# Minibinder mutations against LAMTOR3

The target is Ragulator complex protein LAMTOR3 isoform X1, from Gamasina.

Target sequence: MIALAEFEHVILQDVREQLQRMIKRVDGLNSIVFTDRDGVPVVKVSRNSQDQGFGFAKAEQMACSIASLTQAGRLQMGRPKYVISCKDSSQLICFNENQVFVHLFASSAATTGMLLCLEKELTALASDLSRVIDNS

Starting binder: EPLFEVVDLDQVPEPVDPDAEDQIVKIVFEKEEFNLVIVFQVVDGKLYIAIVRVPPENLDLEPLTIENLQ

The two are predicted to dock like this:
Amino acid sequence: MIALAEFEHVILQDVREQLQRMIKRVDGLNSIVFTDRDGVPVVKVSRNSQDQGFGFAKAEQMACSIASLTQAGRLQMGRPKYVISCKDSSQLICFNENQVFVHLFASSAATTGMLLCLEKELTALASDLSRVIDNS
Amino acid sequence: EPLFEVVDLDQVPEPVDPDAEDQIVKIVFEKEEFNLVIVFQVVDGKLYIAIVRVPPENLDLEPLTIENLQ
């Protein structure tokens, strides 16, 4: 268990570092969170390194977005890709890769297109993380 | 009894907060020749729904609001 715990720590730290670089590349992107299907955070990074917690409202937003994306798959309208929520001058984008859900928290000033351009890189990181979770 | 019950889909989508003004949710579906975008927007406590087809290369979804689609 010690060796597995150290391996998971190395992977999570590498993911955190890559997410931090992505945040710096996109003005208005304030936080990136990877969760499981229940909305429980696995990895969380924020533009403000002093930001240490998530309020109940953000946790509820993530859970609602996961539910919306999951329910969208039942509409038989094609493959659901994104849920994009705009509220109170903020933007939340949610998509998933396997059992990992990716959440982008941004200001409404950030362009949706710039945020969606990160999907490919984020999907690769989520896929790496998903394999670590599955092999536990 | 109804064969098809859309209560969960006809009920206000979970991202929609009836107490929030100027709320909008977009769900993007991938299709072969276009993306289909369903726009849910709450204005003054009323829910509006629009369905829009966009080119698959168009990632600028910000203009897809009920006001702009009227």
């Amino acid at each position: 268990m010690i060796a597995l715990a150290e391996f998971e720590h190395v992977i999570l730290q590498d993911v955190r570092e890559q997410l931090q670089r992505m945040i710096k590349r996109v003005d208005g992107l304030n936080s990136i969170v990877f969760t499981d299907r229940d909305g429980v955070p696995v990895v969380k990074v924020s533009r403000n390194s002093q930001d240490q917690g998530f309020g109940f409202a953000k946790a509820e937003q993530m859970a609602c977005s996961i539910a919306s994306l999951t329910q969208a798959g039942r509409l038989q309208m094609g493959r659901p890709k994104y849920v994009i929520s705009c509220k109170d001058s903020s933007q939340l984008i949610c998509f998933n890769e396997n059992q990992v859900f990716v959440h982008l928290f941004a200001s409404s000033a950030a362009t949706t297109g710039m945020l969606l351009c990160l999907e490919k890189e984020l999907t690769a990181l989520a896929s790496d993380l998903s394999r670590v979770i599955d092999n536990s | 009894e109804p064969l098809f019950e859309v209560v969960d889909l006809d009920q206000v989508p979970e991202p929609v907060d009836p107490d929030a003004e100027d709320q909008i949710v977009k769900i993007v579906f991938e299709k072969e020749e276009f993306n289909l975008v369903i726009v849910f927007q709450v204005v003054d406590g009323k829910l509006y729904i629009a369905i829009v087809r966009v080119p698959p290369e168009n990632l600028d979804l910000e203009p897809l609001t009920i006001e702009n689609l009227q």

All structures here are computed, and the binding outcomes are judged from those structures rather than measured.

## K26Q + K31Q

In a word, the prediction for K26Q + K31Q is worse. Binder strand residue 26 keeps its backbone hydrogen bond with target Ile84. In the following loop, Gln31 still bonds to the backbone of target Met77 but lacks lysine's packing against it. Binder Glu30 also loses its salt bridge and backbone bond to target Arg79. Either mutation could be responsible, and the starting binder remains the parent sequence.

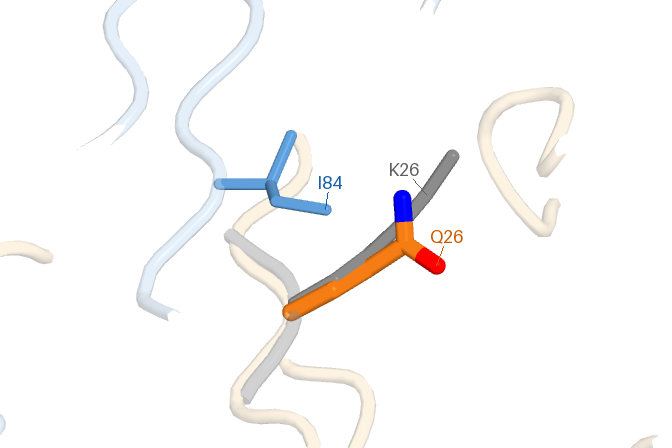
K26Q beside target Ile84, with the old side chain in gray, the new one in orange and target residues in blue. Here and below, any dashes link polar atoms that lie close in one sampled model; the text counts only contacts that most of the models share.

## E30D + I51M

The model estimates that E30D + I51M greatly diminishes binding. In the parent sequence, Glu30 forms salt bridges with target Arg79 and Lys81, while binder Ile51 has no consistent target contact. The shorter aspartate may reach those charges poorly, or methionine may disturb the binder's fold, but there is no reliable pose to examine.

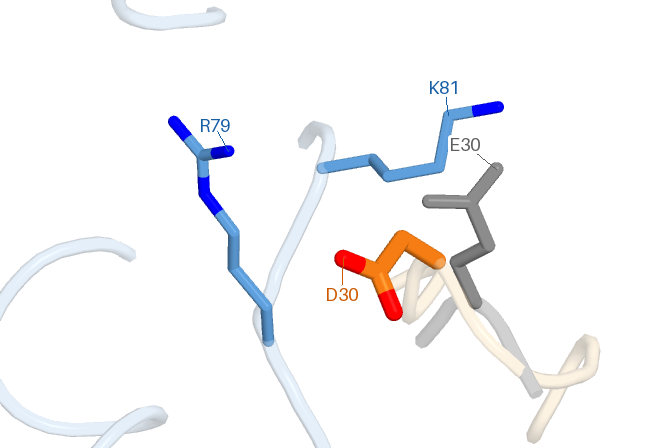
E30D with target Arg79 and Lys81.

## E14F + F29D

E14F + F29D is predicted to weaken binding severely. Binder loop residue Glu14 originally rests against target Cys64, and strand residue Phe29 against target Ala72, Met77 and Pro80. The mutant cannot be placed with confidence. Burying a carboxylate in that nonpolar patch is a plausible cause, although E14F may contribute.

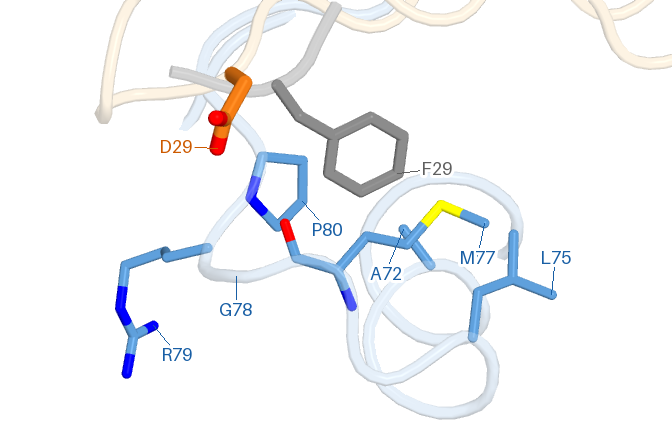
F29D among target Ala72, Leu75, Met77, Gly78, Arg79 and Pro80.

## P15I

Introducing P15I leaves the binder's predicted affinity about the same. Its loop proline packs against Ser68 on a target helix, whereas isoleucine only grazes that residue, suggesting that the contact contributes little. The parent sequence keeps Pro15.

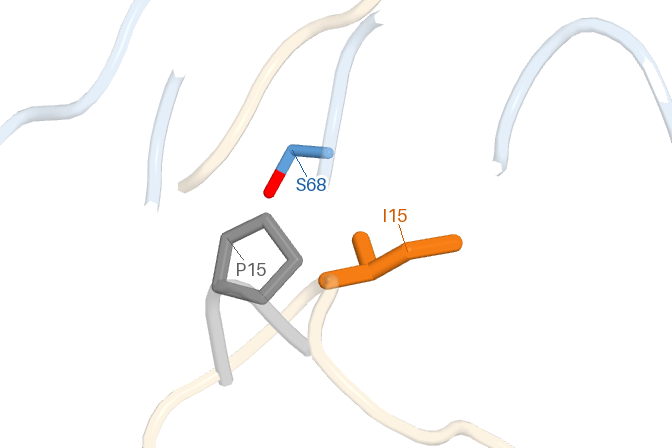
P15I near target Ser68, with the old binder superimposed on the new pose.

## V28M + F29H

The computed verdict on V28M + F29H is far worse. Binder Val28 normally forms backbone bonds with target Lys81 and Tyr82 and leans on the tyrosine, while binder Phe29 covers the neighboring nonpolar patch. No dependable pose emerges for the mutant. Histidine may be too polar, or methionine may support the strand less well than a β-branched valine.

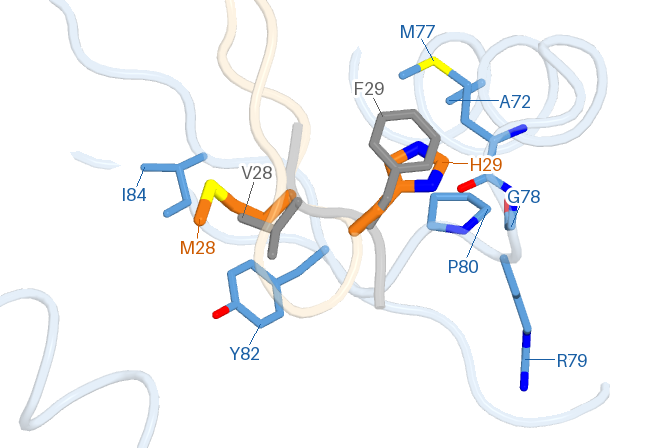
V28M + F29H with target Ala72, Met77, Pro80, Tyr82 and Ile84.

## N35Y

By the model's estimate, N35Y makes essentially no difference to binding. Asn35, on the binder's third strand, has no persistent target contact, and tyrosine merely brushes target Lys81. Binder Leu59 meanwhile loses its packing on target Leu116. The ring seems too peripheral to help and is not kept.

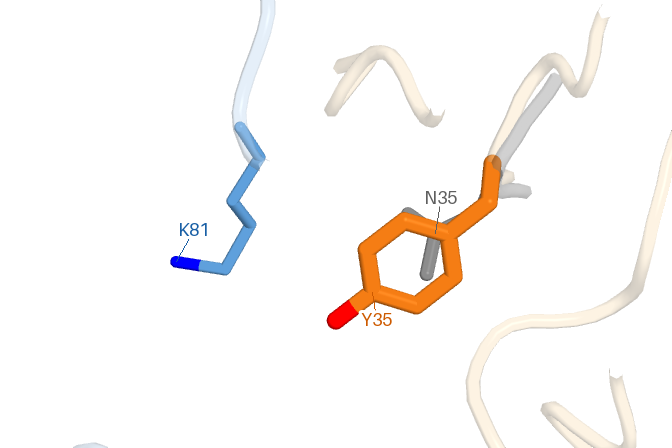
N35Y near target Lys81.

## D22S

D22S is predicted to weaken binding sharply. Asp22, early in the binder's second strand, only skims target Cys86, and serine has no stable contact. The pose shifts: binder Ile24 and Glu30 lose their backbone bonds to target Cys86 and Arg79, while binder Phe4 and Val6 meet target Ala63 and Gln71. The loosened strand pairing may explain the loss, but residue 22's own contacts do not.

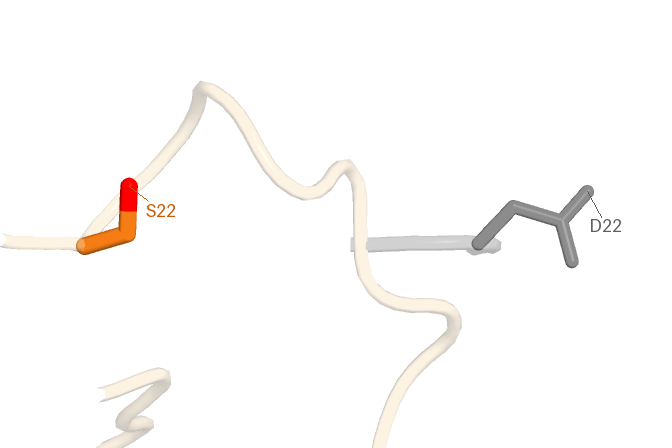
D22S, with the old binder superimposed on the new pose and no target residue close enough to draw.

## F29L

Introducing F29L increases the binder's predicted affinity. Leucine retains the packing on target Ala72, Met77 and Pro80 and extends it to Gly78 and Arg79. Binder Glu30 now packs against target Arg79 and binder Ile51 against Met77, although binder Ile27 leaves target Val83 and binder Lys31 loses its bond to Met77. A smaller nonpolar group may let this target loop settle closer. This design becomes the parent sequence.

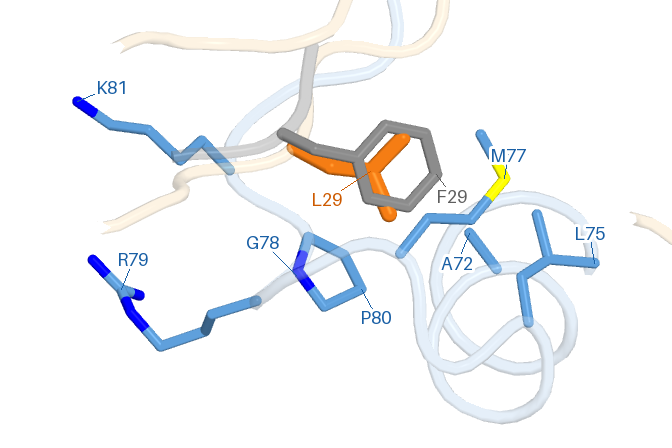
F29L with target Ala72, Leu75 and the stretch from Met77 to Lys81.

## I24V

The prediction for I24V is neutral. Binder residue 24 keeps its backbone bond with target Cys86 but no longer packs against it. The main chain appears to matter more here than the extra carbon, and Ile24 stays.

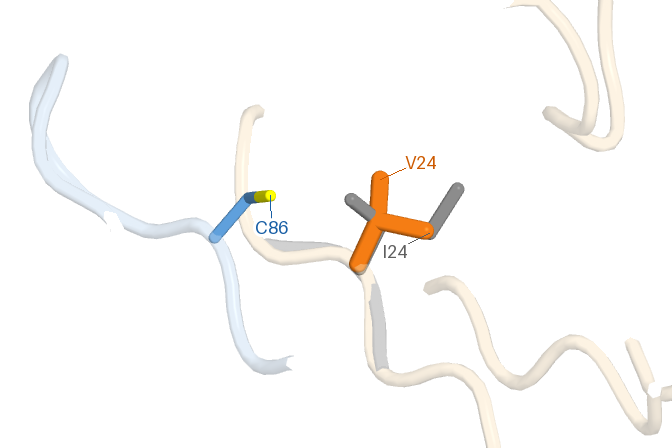
I24V beside target Cys86.

## I27N

The model estimates a large loss of binding for I27N. In the parent sequence, Ile27 lies in the paired strand, lightly touching target Ser68, Ala72, Tyr82 and Val83. With asparagine, the complex has no trustworthy pose. Despite those light contacts, the position probably needs a nonpolar, strand-favoring residue between the target's helix and sheet.

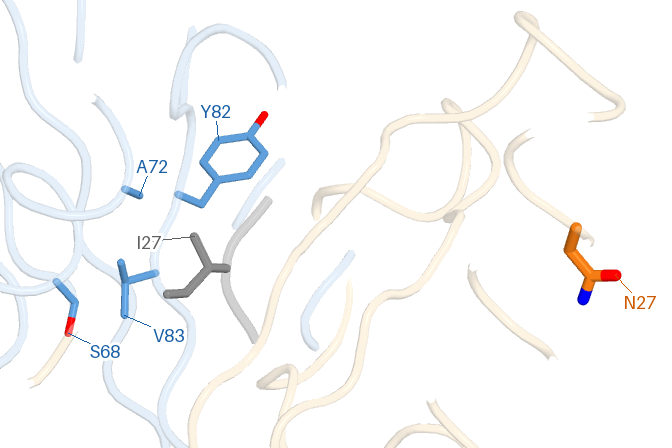
I27N superimposed on the earlier design's pose, with target Ser68, Ala72, Tyr82 and Val83.

## Q11N + E30Y

Q11N + E30Y is predicted to weaken binding. Binder residue 11 goes from grazing target Gln71 and Arg74 to grazing only Gln71. Tyr30 preserves the backbone bond to target Arg79 and the packing on Arg79 and Lys81, but cannot form glutamate's salt bridge. Binder Leu29 also leaves target Met77, and binder Asp22 approaches the like-charged target Asp88. Any of these changes could contribute, and neither mutation is kept.

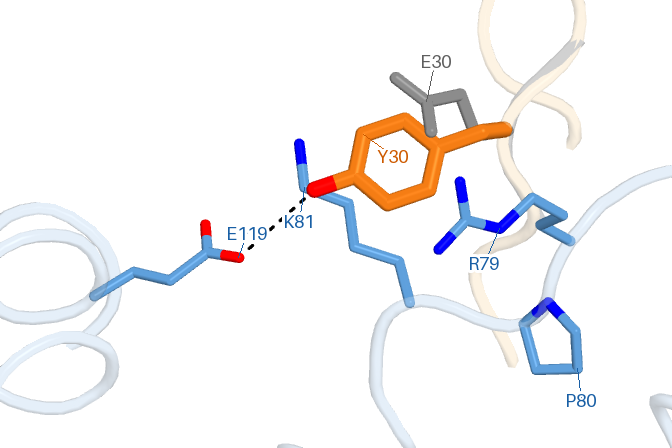
E30Y with target Arg79, Pro80, Lys81 and Glu119.

## L29V

Introducing L29V lowers the binder's predicted affinity. Valine still meets target Gly78 and Arg79 but loses Ala72, Met77 and Pro80, and binder Ile51 also loses Met77. Binder Ile27 and Lys31 regain contacts with target Ala72 and Met77, respectively, apparently without compensating. Valine seems too short to span the patch.

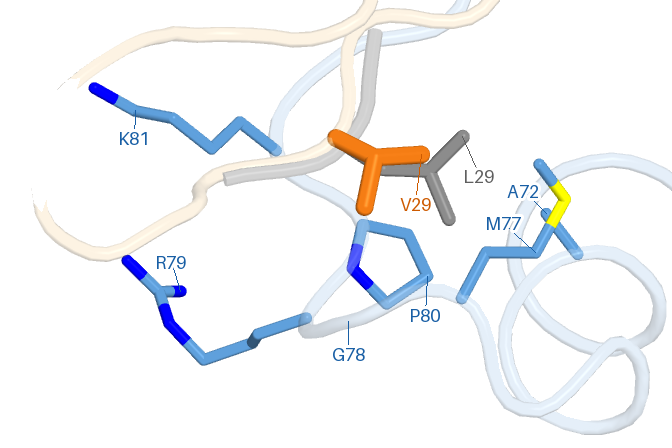
L29V with target Ala72 and the stretch from Met77 to Lys81.

## D22G + L59K

In a word, D22G + L59K is computed to be better. Binder loop residue Lys59 keeps leucine's packing on target Leu116, presumably through its aliphatic stem, and restores a backbone bond to target Gly113 seen in the starting complex. Gly22 lightly touches target Cys86 and Lys87 but no longer Asp88. Binder Asp19 gains a backbone hydrogen bond to target Lys87, while binder Val25 loses its packing on target Ser85.

Removing a negative charge near target Asp88, or freeing the binder's backbone, could help, but neither mutation can be credited alone. Both enter the parent sequence.

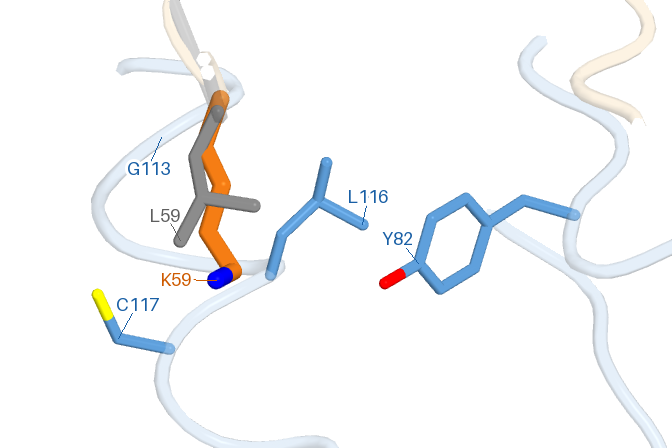
L59K with target Tyr82, Gly113, Leu116 and Cys117.

## L29F

The model estimates that L29F boosts binding. Phenylalanine covers the same target residues as leucine: Ala72 and Met77 through Pro80. Binder Ile27 now packs on target Ala72 and Val83, and binder Gln23 on target Lys87. These gains seem to outweigh the loss of binder Glu30's salt bridge and backbone bond to target Arg79, and of binder Ile51's contact with Met77.

This reverses the earlier preference for leucine, suggesting that the better fit depends on the rest of the binder, which now carries Gly22 and Lys59. Phe29 returns to the parent sequence.

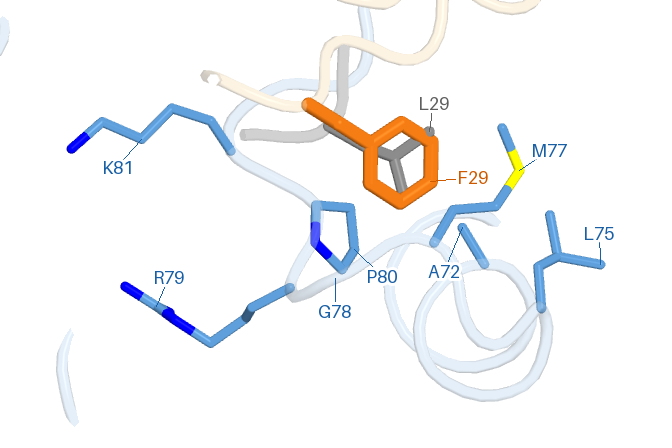
L29F with target Ala72, Leu75 and the stretch from Met77 to Lys81.

## G22S

G22S is predicted to weaken binding drastically. Serine retains only a faint contact with target Lys87, and the pose shifts. Binder Asp19 and Gln23 release Lys87 and binder Ile27 leaves target Val83, while binder Leu9 and Pro13 move onto target Leu75. Serine has now displaced the binder when replacing either aspartate or glycine. Size alone cannot explain this, since aspartate is larger, and the contacts offer no clear cause.

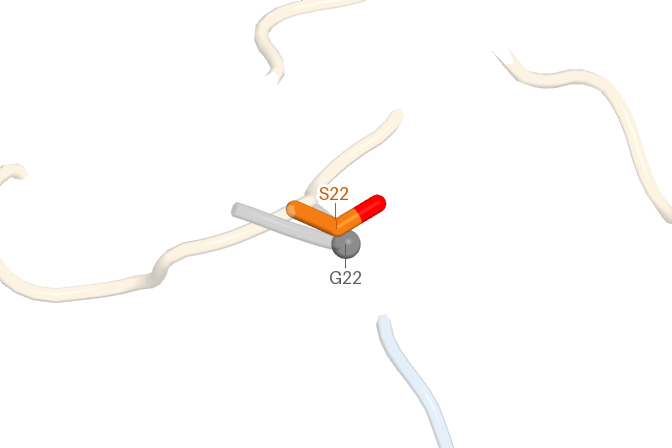
G22S, with no target residue close enough to draw.

## K31L

Introducing K31L reduces the binder's predicted affinity. Its Lys31 donates a hydrogen bond to the backbone of target Met77, whereas leucine has no side-chain donor and makes only glancing contact. A polar group appears to suit this loop position, so Lys31 stays.

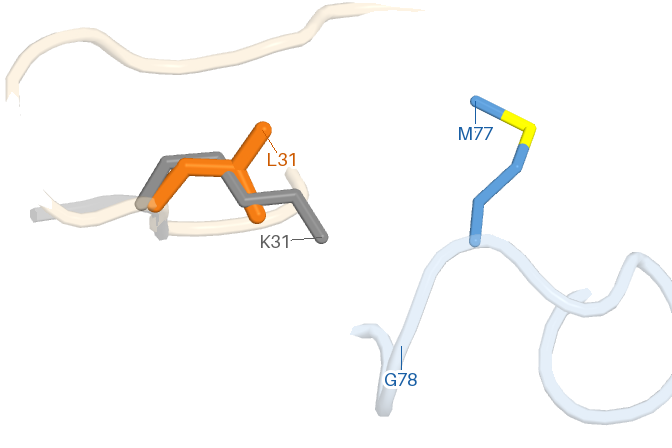
K31L beside target Met77 and Gly78.

## The resulting binder

The best design carries D22G + L59K, with position 29 back to its original phenylalanine. It is predicted to bind far better than the starting binder, and its interface is modelled with confidence.

Final sequence: EPLFEVVDLDQVPEPVDPDAEGQIVKIVFEKEEFNLVIVFQVVDGKLYIAIVRVPPENKDLEPLTIENLQ

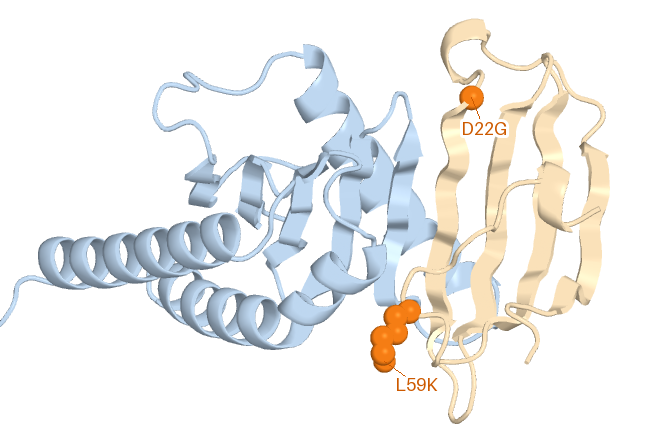
The final complex, with the target in pale blue, the binder in pale orange and side chains that differ from the start as orange spheres.

## What this target wants

The predictions favor a binder strand paired with the target's sheet, with backbone bonds from binder Ile24 to target Cys86, Lys26 to Ile84, and Val28 to Lys81 and Tyr82. Nonpolar side chains reinforce it. Binder Ile27 sits on target Ala72 and Val83, and binder Leu36 and Ile38 on target Met77. Binder position 29 needs a sizeable hydrophobic residue across target Ala72 and the Met77 to Pro80 loop, with phenylalanine preferred in the final background and leucine in the starting one.

At the edges, the models favor binder Lys31 bonding to the backbone of target Met77, and Gly22 together with Lys59. The final pose also has binder Asp19 and Gln23 against target Lys87, and binder Asp60 bonding to target Thr111 and Gly113. Glu30 is worth keeping, although its replacements are tested only in pairs and its salt bridges are absent from the best design.

The predictions argue against Ser22, Asn27, Val29 and Leu31 in the binder, and less directly against polar or charged residues at position 29. The mutations tried at binder positions 15, 24 and 35 offer no predicted gain.